The target is a carrier domain-containing protein from a Flavobacteriales bacterium.

Target sequence: MSLNEVTLRERVRAALAPRLAEMGLTQADVGDGMSLTQSGVLDSFALMELIGGLEQALGVELDFEAIEPERITTVKGLASAFAQALAA

Starting binder sequence: SREEELAREILKAIIAAAKRTAERFEREGNPYAERVREIEEAFKELKRRGEIFVTWRTRAKVLTEFIDDLDVLLEVAGPIARAIREVRERFAQ

All structures and binding outcomes here are computed predictions, and none has been measured in an assay.

## Position 64

Can T64V be ordered without fear of losing binding? No, binding is predicted to drop. The binder's T64, on helix 3, rests against the target's S44 and F45, whereas the valine variant has no reliable placement. Valine is nearly the same size, so the missing hydroxyl may matter. The starting design remains the incumbent, the best so far.

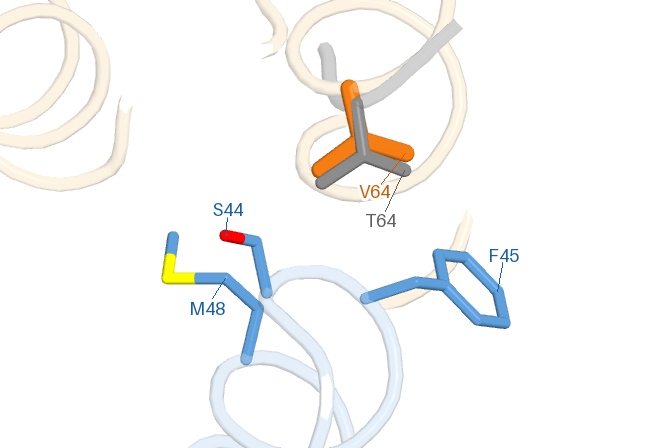
T64V beside the target's S44, F45 and M48, with the old side chain gray, the new one orange and target residues blue. The close-ups each come from a single predicted structure, whose polar contacts are dashed; a bond that most other predictions lack is treated as absent in the text.

## Positions 64 and 81

Would T64W+A81Y bind more weakly or more strongly than the incumbent? More weakly, by prediction. The binder's A81, on helix 4, only grazes the target's E61 and F64. With large rings there and at 64, the complex becomes uncertain. Crowding is plausible, but either edit could be responsible.

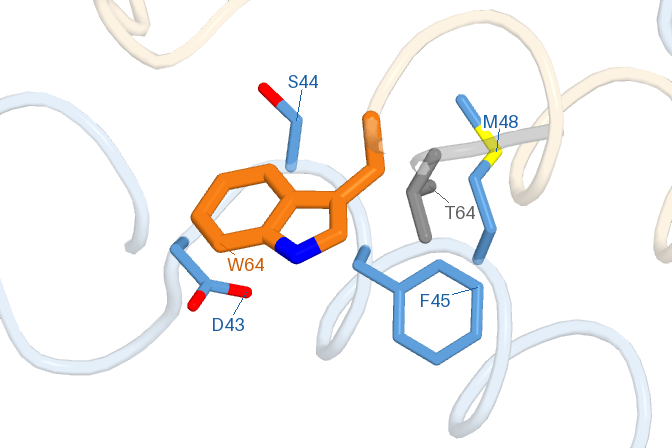
T64W with the target's D43, S44, F45 and M48.

## Position 56

How would W56F change the interaction? It is predicted to strengthen it. On helix 3, the binder's W56 lies against the target's E49, G52, G53 and Q56, hydrogen bonding to Q56. Phenylalanine keeps only G52, while the binder's R57 gains contact with the target's F45. The smaller ring may let the helix settle differently. W56F is carried forward.

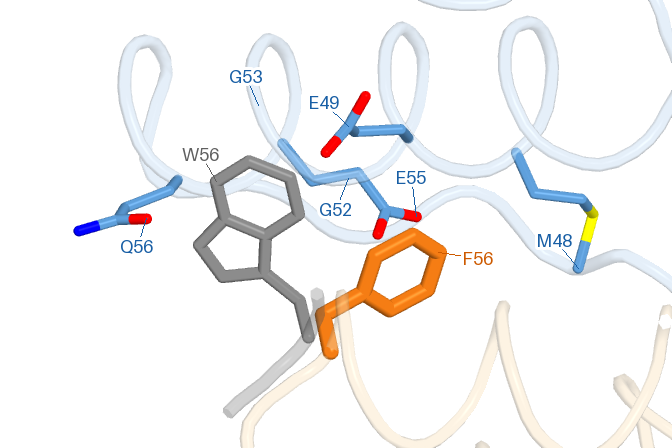
W56F with the target's E49, G52, G53 and Q56.

## Position 85

With R85K swapped in, does the binder hold on any differently? Yes, its predicted hold weakens. The binder's R85, on helix 4, forms a salt bridge with E61 in a target loop, which lysine hardly reaches. The charge is unchanged, so arginine's length and broad tip probably matter.

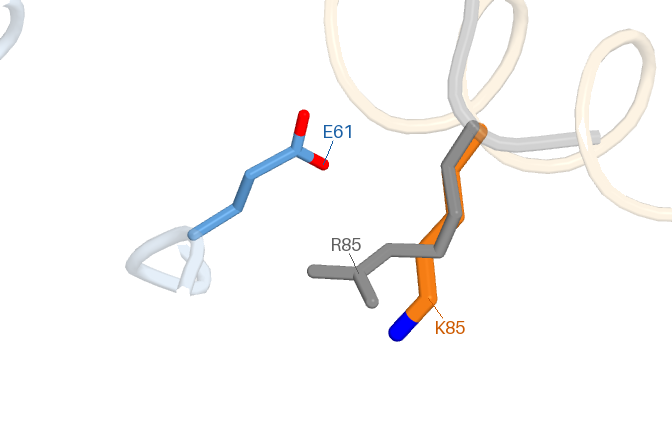
R85K with the target's E61.

## Positions 60 and 88

Is A60R+R88Q safe to order? No, predicted binding falls sharply. The binder's A60, on helix 3, sits against the target's F45, and its R88, on helix 4, pairs with the target's E61. The variant cannot be placed with confidence. It adds bulk at a close contact and removes a bridging charge, and either could hurt.

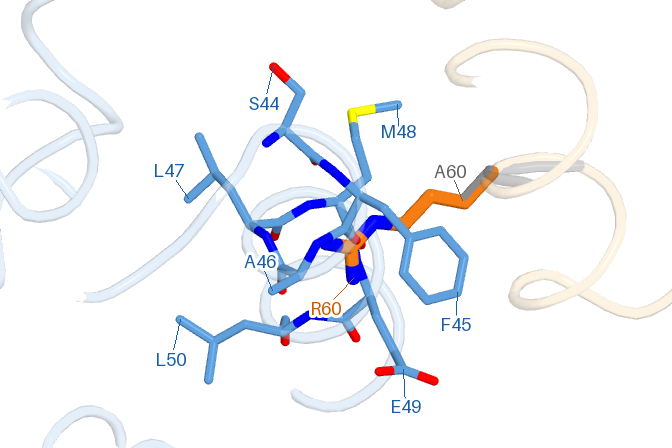
A60R laid onto the earlier design's pose, with target residues including F45, M48 and E49.

## Position 60

Would A60Q bind more weakly or more strongly? Far more weakly, the prediction says. Alanine's methyl group meets the target's F45 ring, and glutamine alone is enough to leave the binding mode unresolved. A longer, polar side chain probably finds neither room nor suitable partners there.

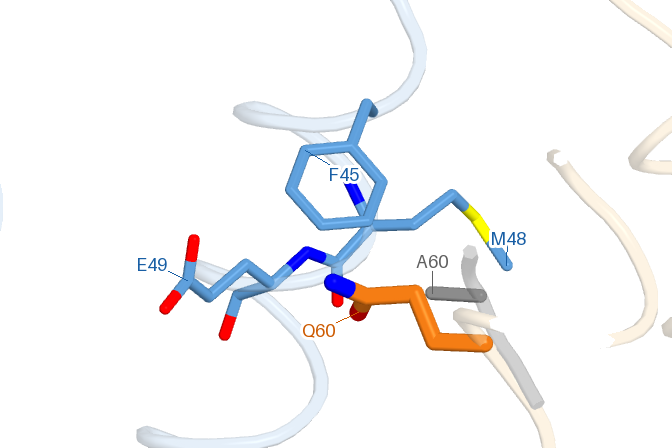
A60Q with the target's F45, M48 and E49.

## Positions 56 and 61

What would F56W+K61M do to the interaction? It is expected to strengthen it greatly. The binder's residue 56 touches the target's G52 before and after, and its residue 61, on helix 3, stays against the target's F45.

Restoring tryptophan leaves K61M as the only difference from the starting design, which this variant also surpasses, so methionine earns credit. Its uncharged, flexible chain likely suits an aromatic face better than lysine does. Both edits enter the incumbent.

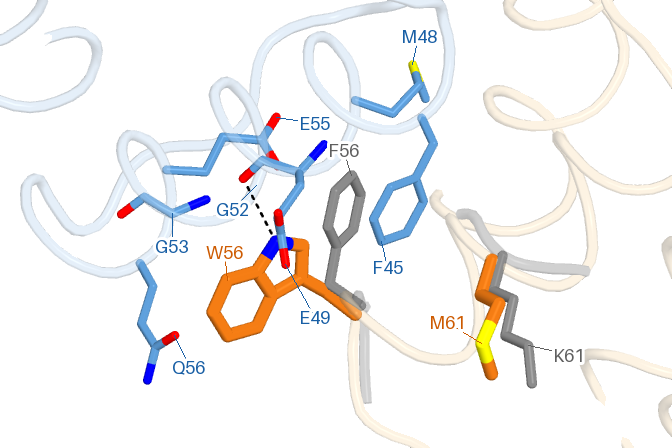
F56W+K61M with target residues including F45, E49 and G52.

## Position 77

Does A77D alter the binder's grip? Yes, much of the predicted grip is lost. The binder's A77, on helix 4, lies against F64 in a target loop, and aspartate yields no dependable complex. Pressing a carboxylate against a nonpolar ring, near acidic target residues, is probably costly.

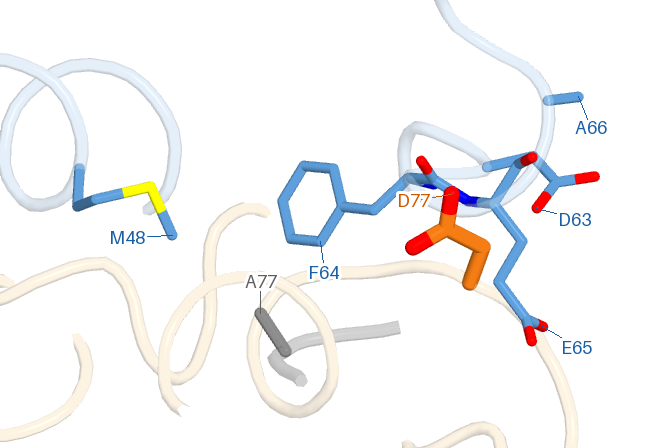
A77D laid onto the earlier design's pose, with the target's D63, F64 and E65.

## Position 74

Can L74R be ordered without risk to binding? No, a steep drop is predicted. The binder's L74, on helix 4, nestles among the target's F64, P69 and I72. With arginine the docking becomes uncertain, probably because a long, charged side chain fits poorly in this hydrophobic patch.

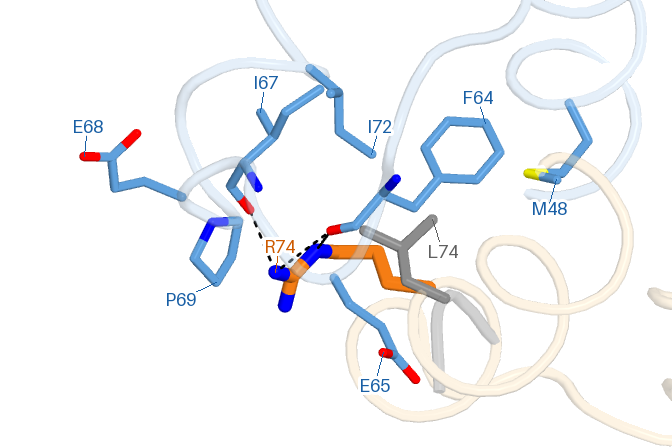
L74R with target residues including F64, P69 and I72.

## Positions 60 and 82

Is A60V+R82K a weaker or a stronger binder than the incumbent? Much weaker, as modelled, with no trustworthy pose. Valine adds branching where the binder's A60 meets the target's F45. Lysine shortens the binder's R82, which bridges from helix 4 to the target's E65. Crowding and a poorer salt bridge are both possible causes.

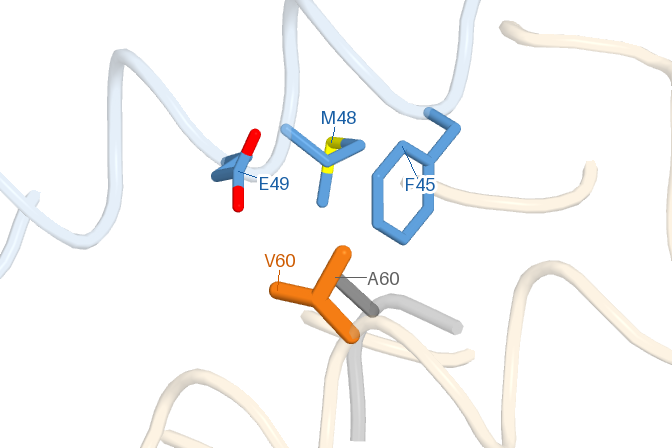
A60V with the target's F45, M48 and E49.

## Positions 73 and 82

How would L73K+R82E affect the interaction? It would weaken it severely, by prediction. The binder's L73, on helix 4, only brushes the target's S44, while R82 pairs with the target's E65. The variant has no settled placement. Glutamate could repel E65, but losing the leucine might also disturb the binder's own packing.

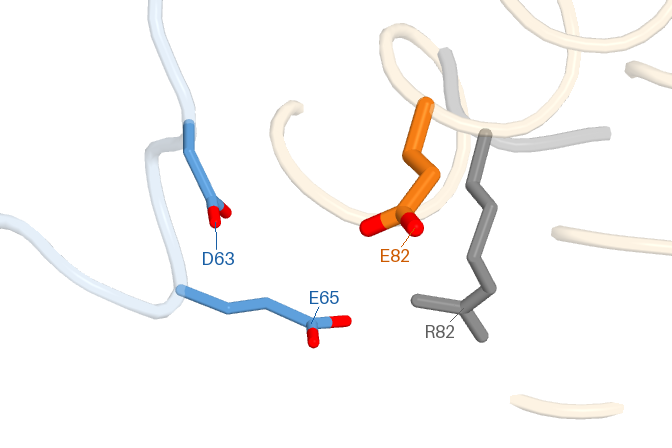
R82E with the target's D63 and E65.

## Position 77 again

If A77Q is swapped in, does the hold change? Yes, it is predicted to loosen greatly. Alanine's contact with the target's F64 gives way to an uncertain complex. Glutamine is neutral, so charge is not needed to spoil this site; size or polarity seems sufficient.

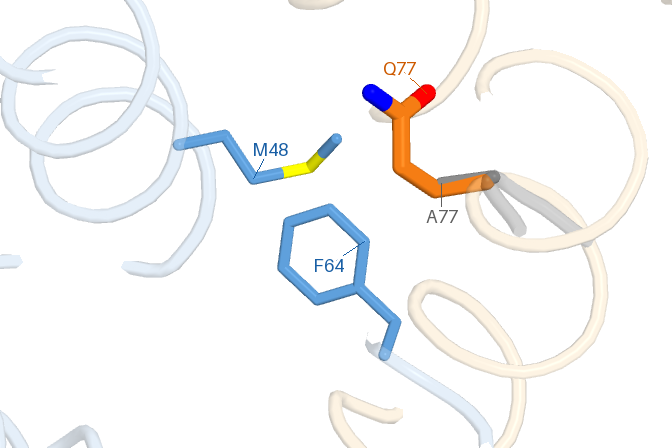
A77Q with the target's M48 and F64.

## Positions 60 and 74

Could A60E+L74Q be ordered with no worry about binding? No, computed binding drops heavily, and no convincing pose emerges. Polar groups replace the binder's nonpolar contacts with the target's F45 and with its F64, P69 and I72. The result agrees with earlier losses at both positions, though it cannot apportion the damage.

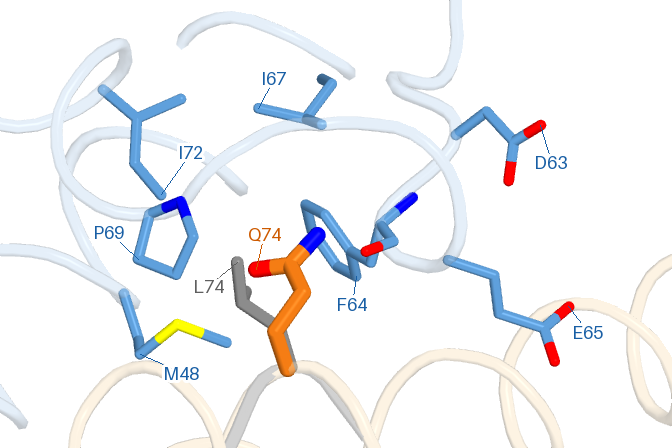
L74Q laid onto the earlier design's pose, with target residues including F64, P69 and I72.

## Position 64 again

Would T64F bind more weakly or more strongly? Far more weakly, it is predicted. A ring might seem a natural partner for the target's F45, yet threonine's contact with S44 and F45 gives way to an unreliable complex. Together with the valine result, this suggests a site that favors both small size and a hydroxyl.

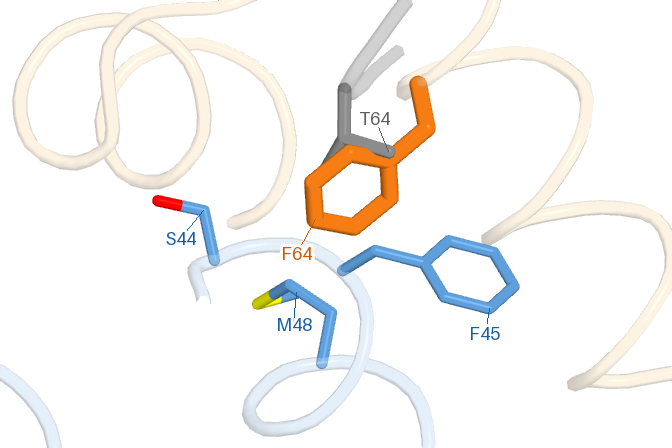
T64F with the target's S44, F45 and M48.

## Position 81

How would A81R change the interaction? It should strengthen it, according to the model. In the incumbent, the binder's A81 has no steady target contact. Arginine forms a salt bridge with the target's E55, hydrogen bonds to its L62 backbone and lies along its F64. The binder's W56 also gains contact with the target's E49. Arginine's length likely lets it cover the ring while reaching polar partners. A81R is kept.

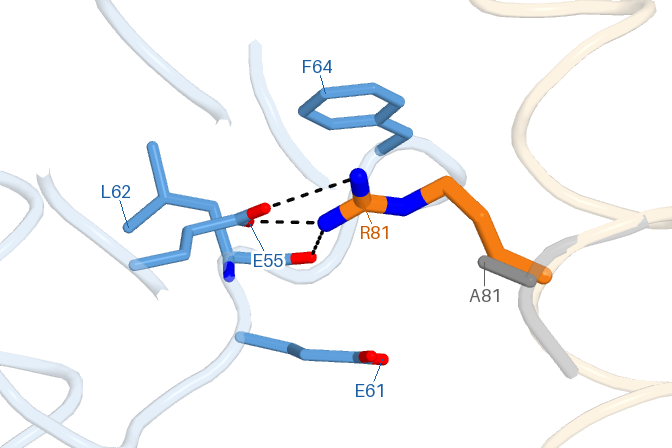
A81R with the target's E55, E61, L62 and F64.

## Another residue at 77

With A77I, does the binder hold on differently? Yes, less well in the prediction. Like alanine, isoleucine touches the target's F64. Meanwhile the binder's W56 leaves the target's E49 and G53 for M48 and F64, hydrogen bonding to the M48 backbone. The loss is milder than with aspartate or glutamine, suggesting that this site tolerates nonpolar bulk better but still prefers a small residue.

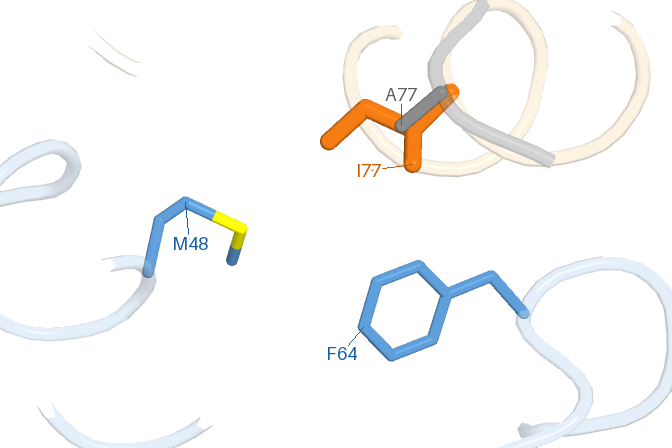
A77I with the target's M48 and F64.

## Positions 59 and 62

Can R59I+V62I be ordered without sacrificing binding? Yes, binding is predicted to improve. Neither helix 3 position steadily touches the target, before or after. The binder's W56 trades the target's E49, G52 and G53 for M48 and F64, with a hydrogen bond to the M48 backbone. A similar shift accompanies the loss with A77I, so the contacts do not explain this gain, and neither edit can be credited alone. Both are kept.

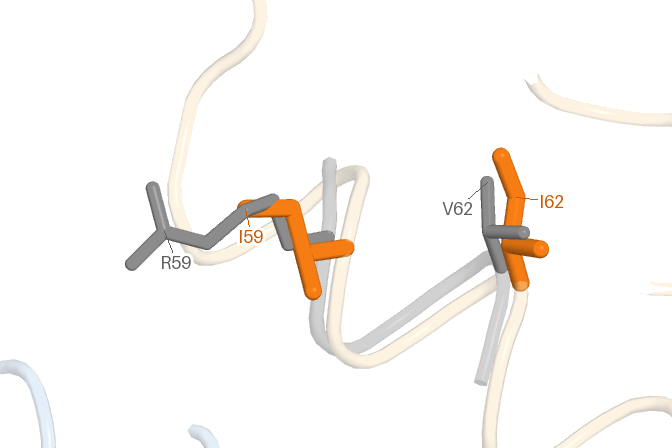
R59I+V62I, with no target residue close enough to be drawn.

## What the predictions favor

The best design overall combines R59I+K61M+V62I+A81R. It has a confidently modelled interface and is predicted to bind far better than the start.

Final binder sequence: SREEELAREILKAIIAAAKRTAERFEREGNPYAERVREIEEAFKELKRRGEIFVTWRTIAMILTEFIDDLDVLLEVAGPIRRAIREVRERFAQ

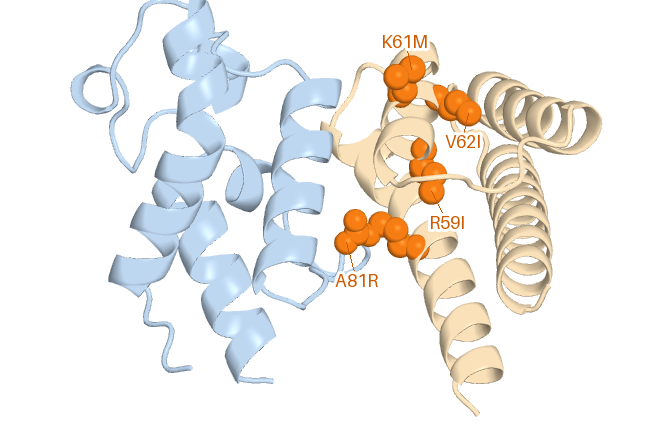
The final complex, with the target pale blue, the binder pale orange and side chains that differ from the start as orange spheres.

The predictions favor a close, largely nonpolar fit around the target's F45 and F64. Facing F45, the binder does best with a small A60, a hydroxyl-bearing T64 and methionine rather than lysine at 61. Facing F64, it does best with a small A77 and a hydrophobic L74, which joins the binder's L70 against the target's P69 and I72. An aromatic residue suits binder position 56, although tryptophan is not shown to be superior to phenylalanine.

Around this core, binder arginines meet target glutamates: R57 with E49, R81 with E55, R82 with E65 and R85 with E61. Single edits support arginine at 81 and 85, while the others rest mainly on modelled contacts. The predictions argue against enlarging binder positions 60, 64 or 77, placing charged or polar groups at 60, 74 or 77, and assuming that valine can stand in for T64 or lysine for R85.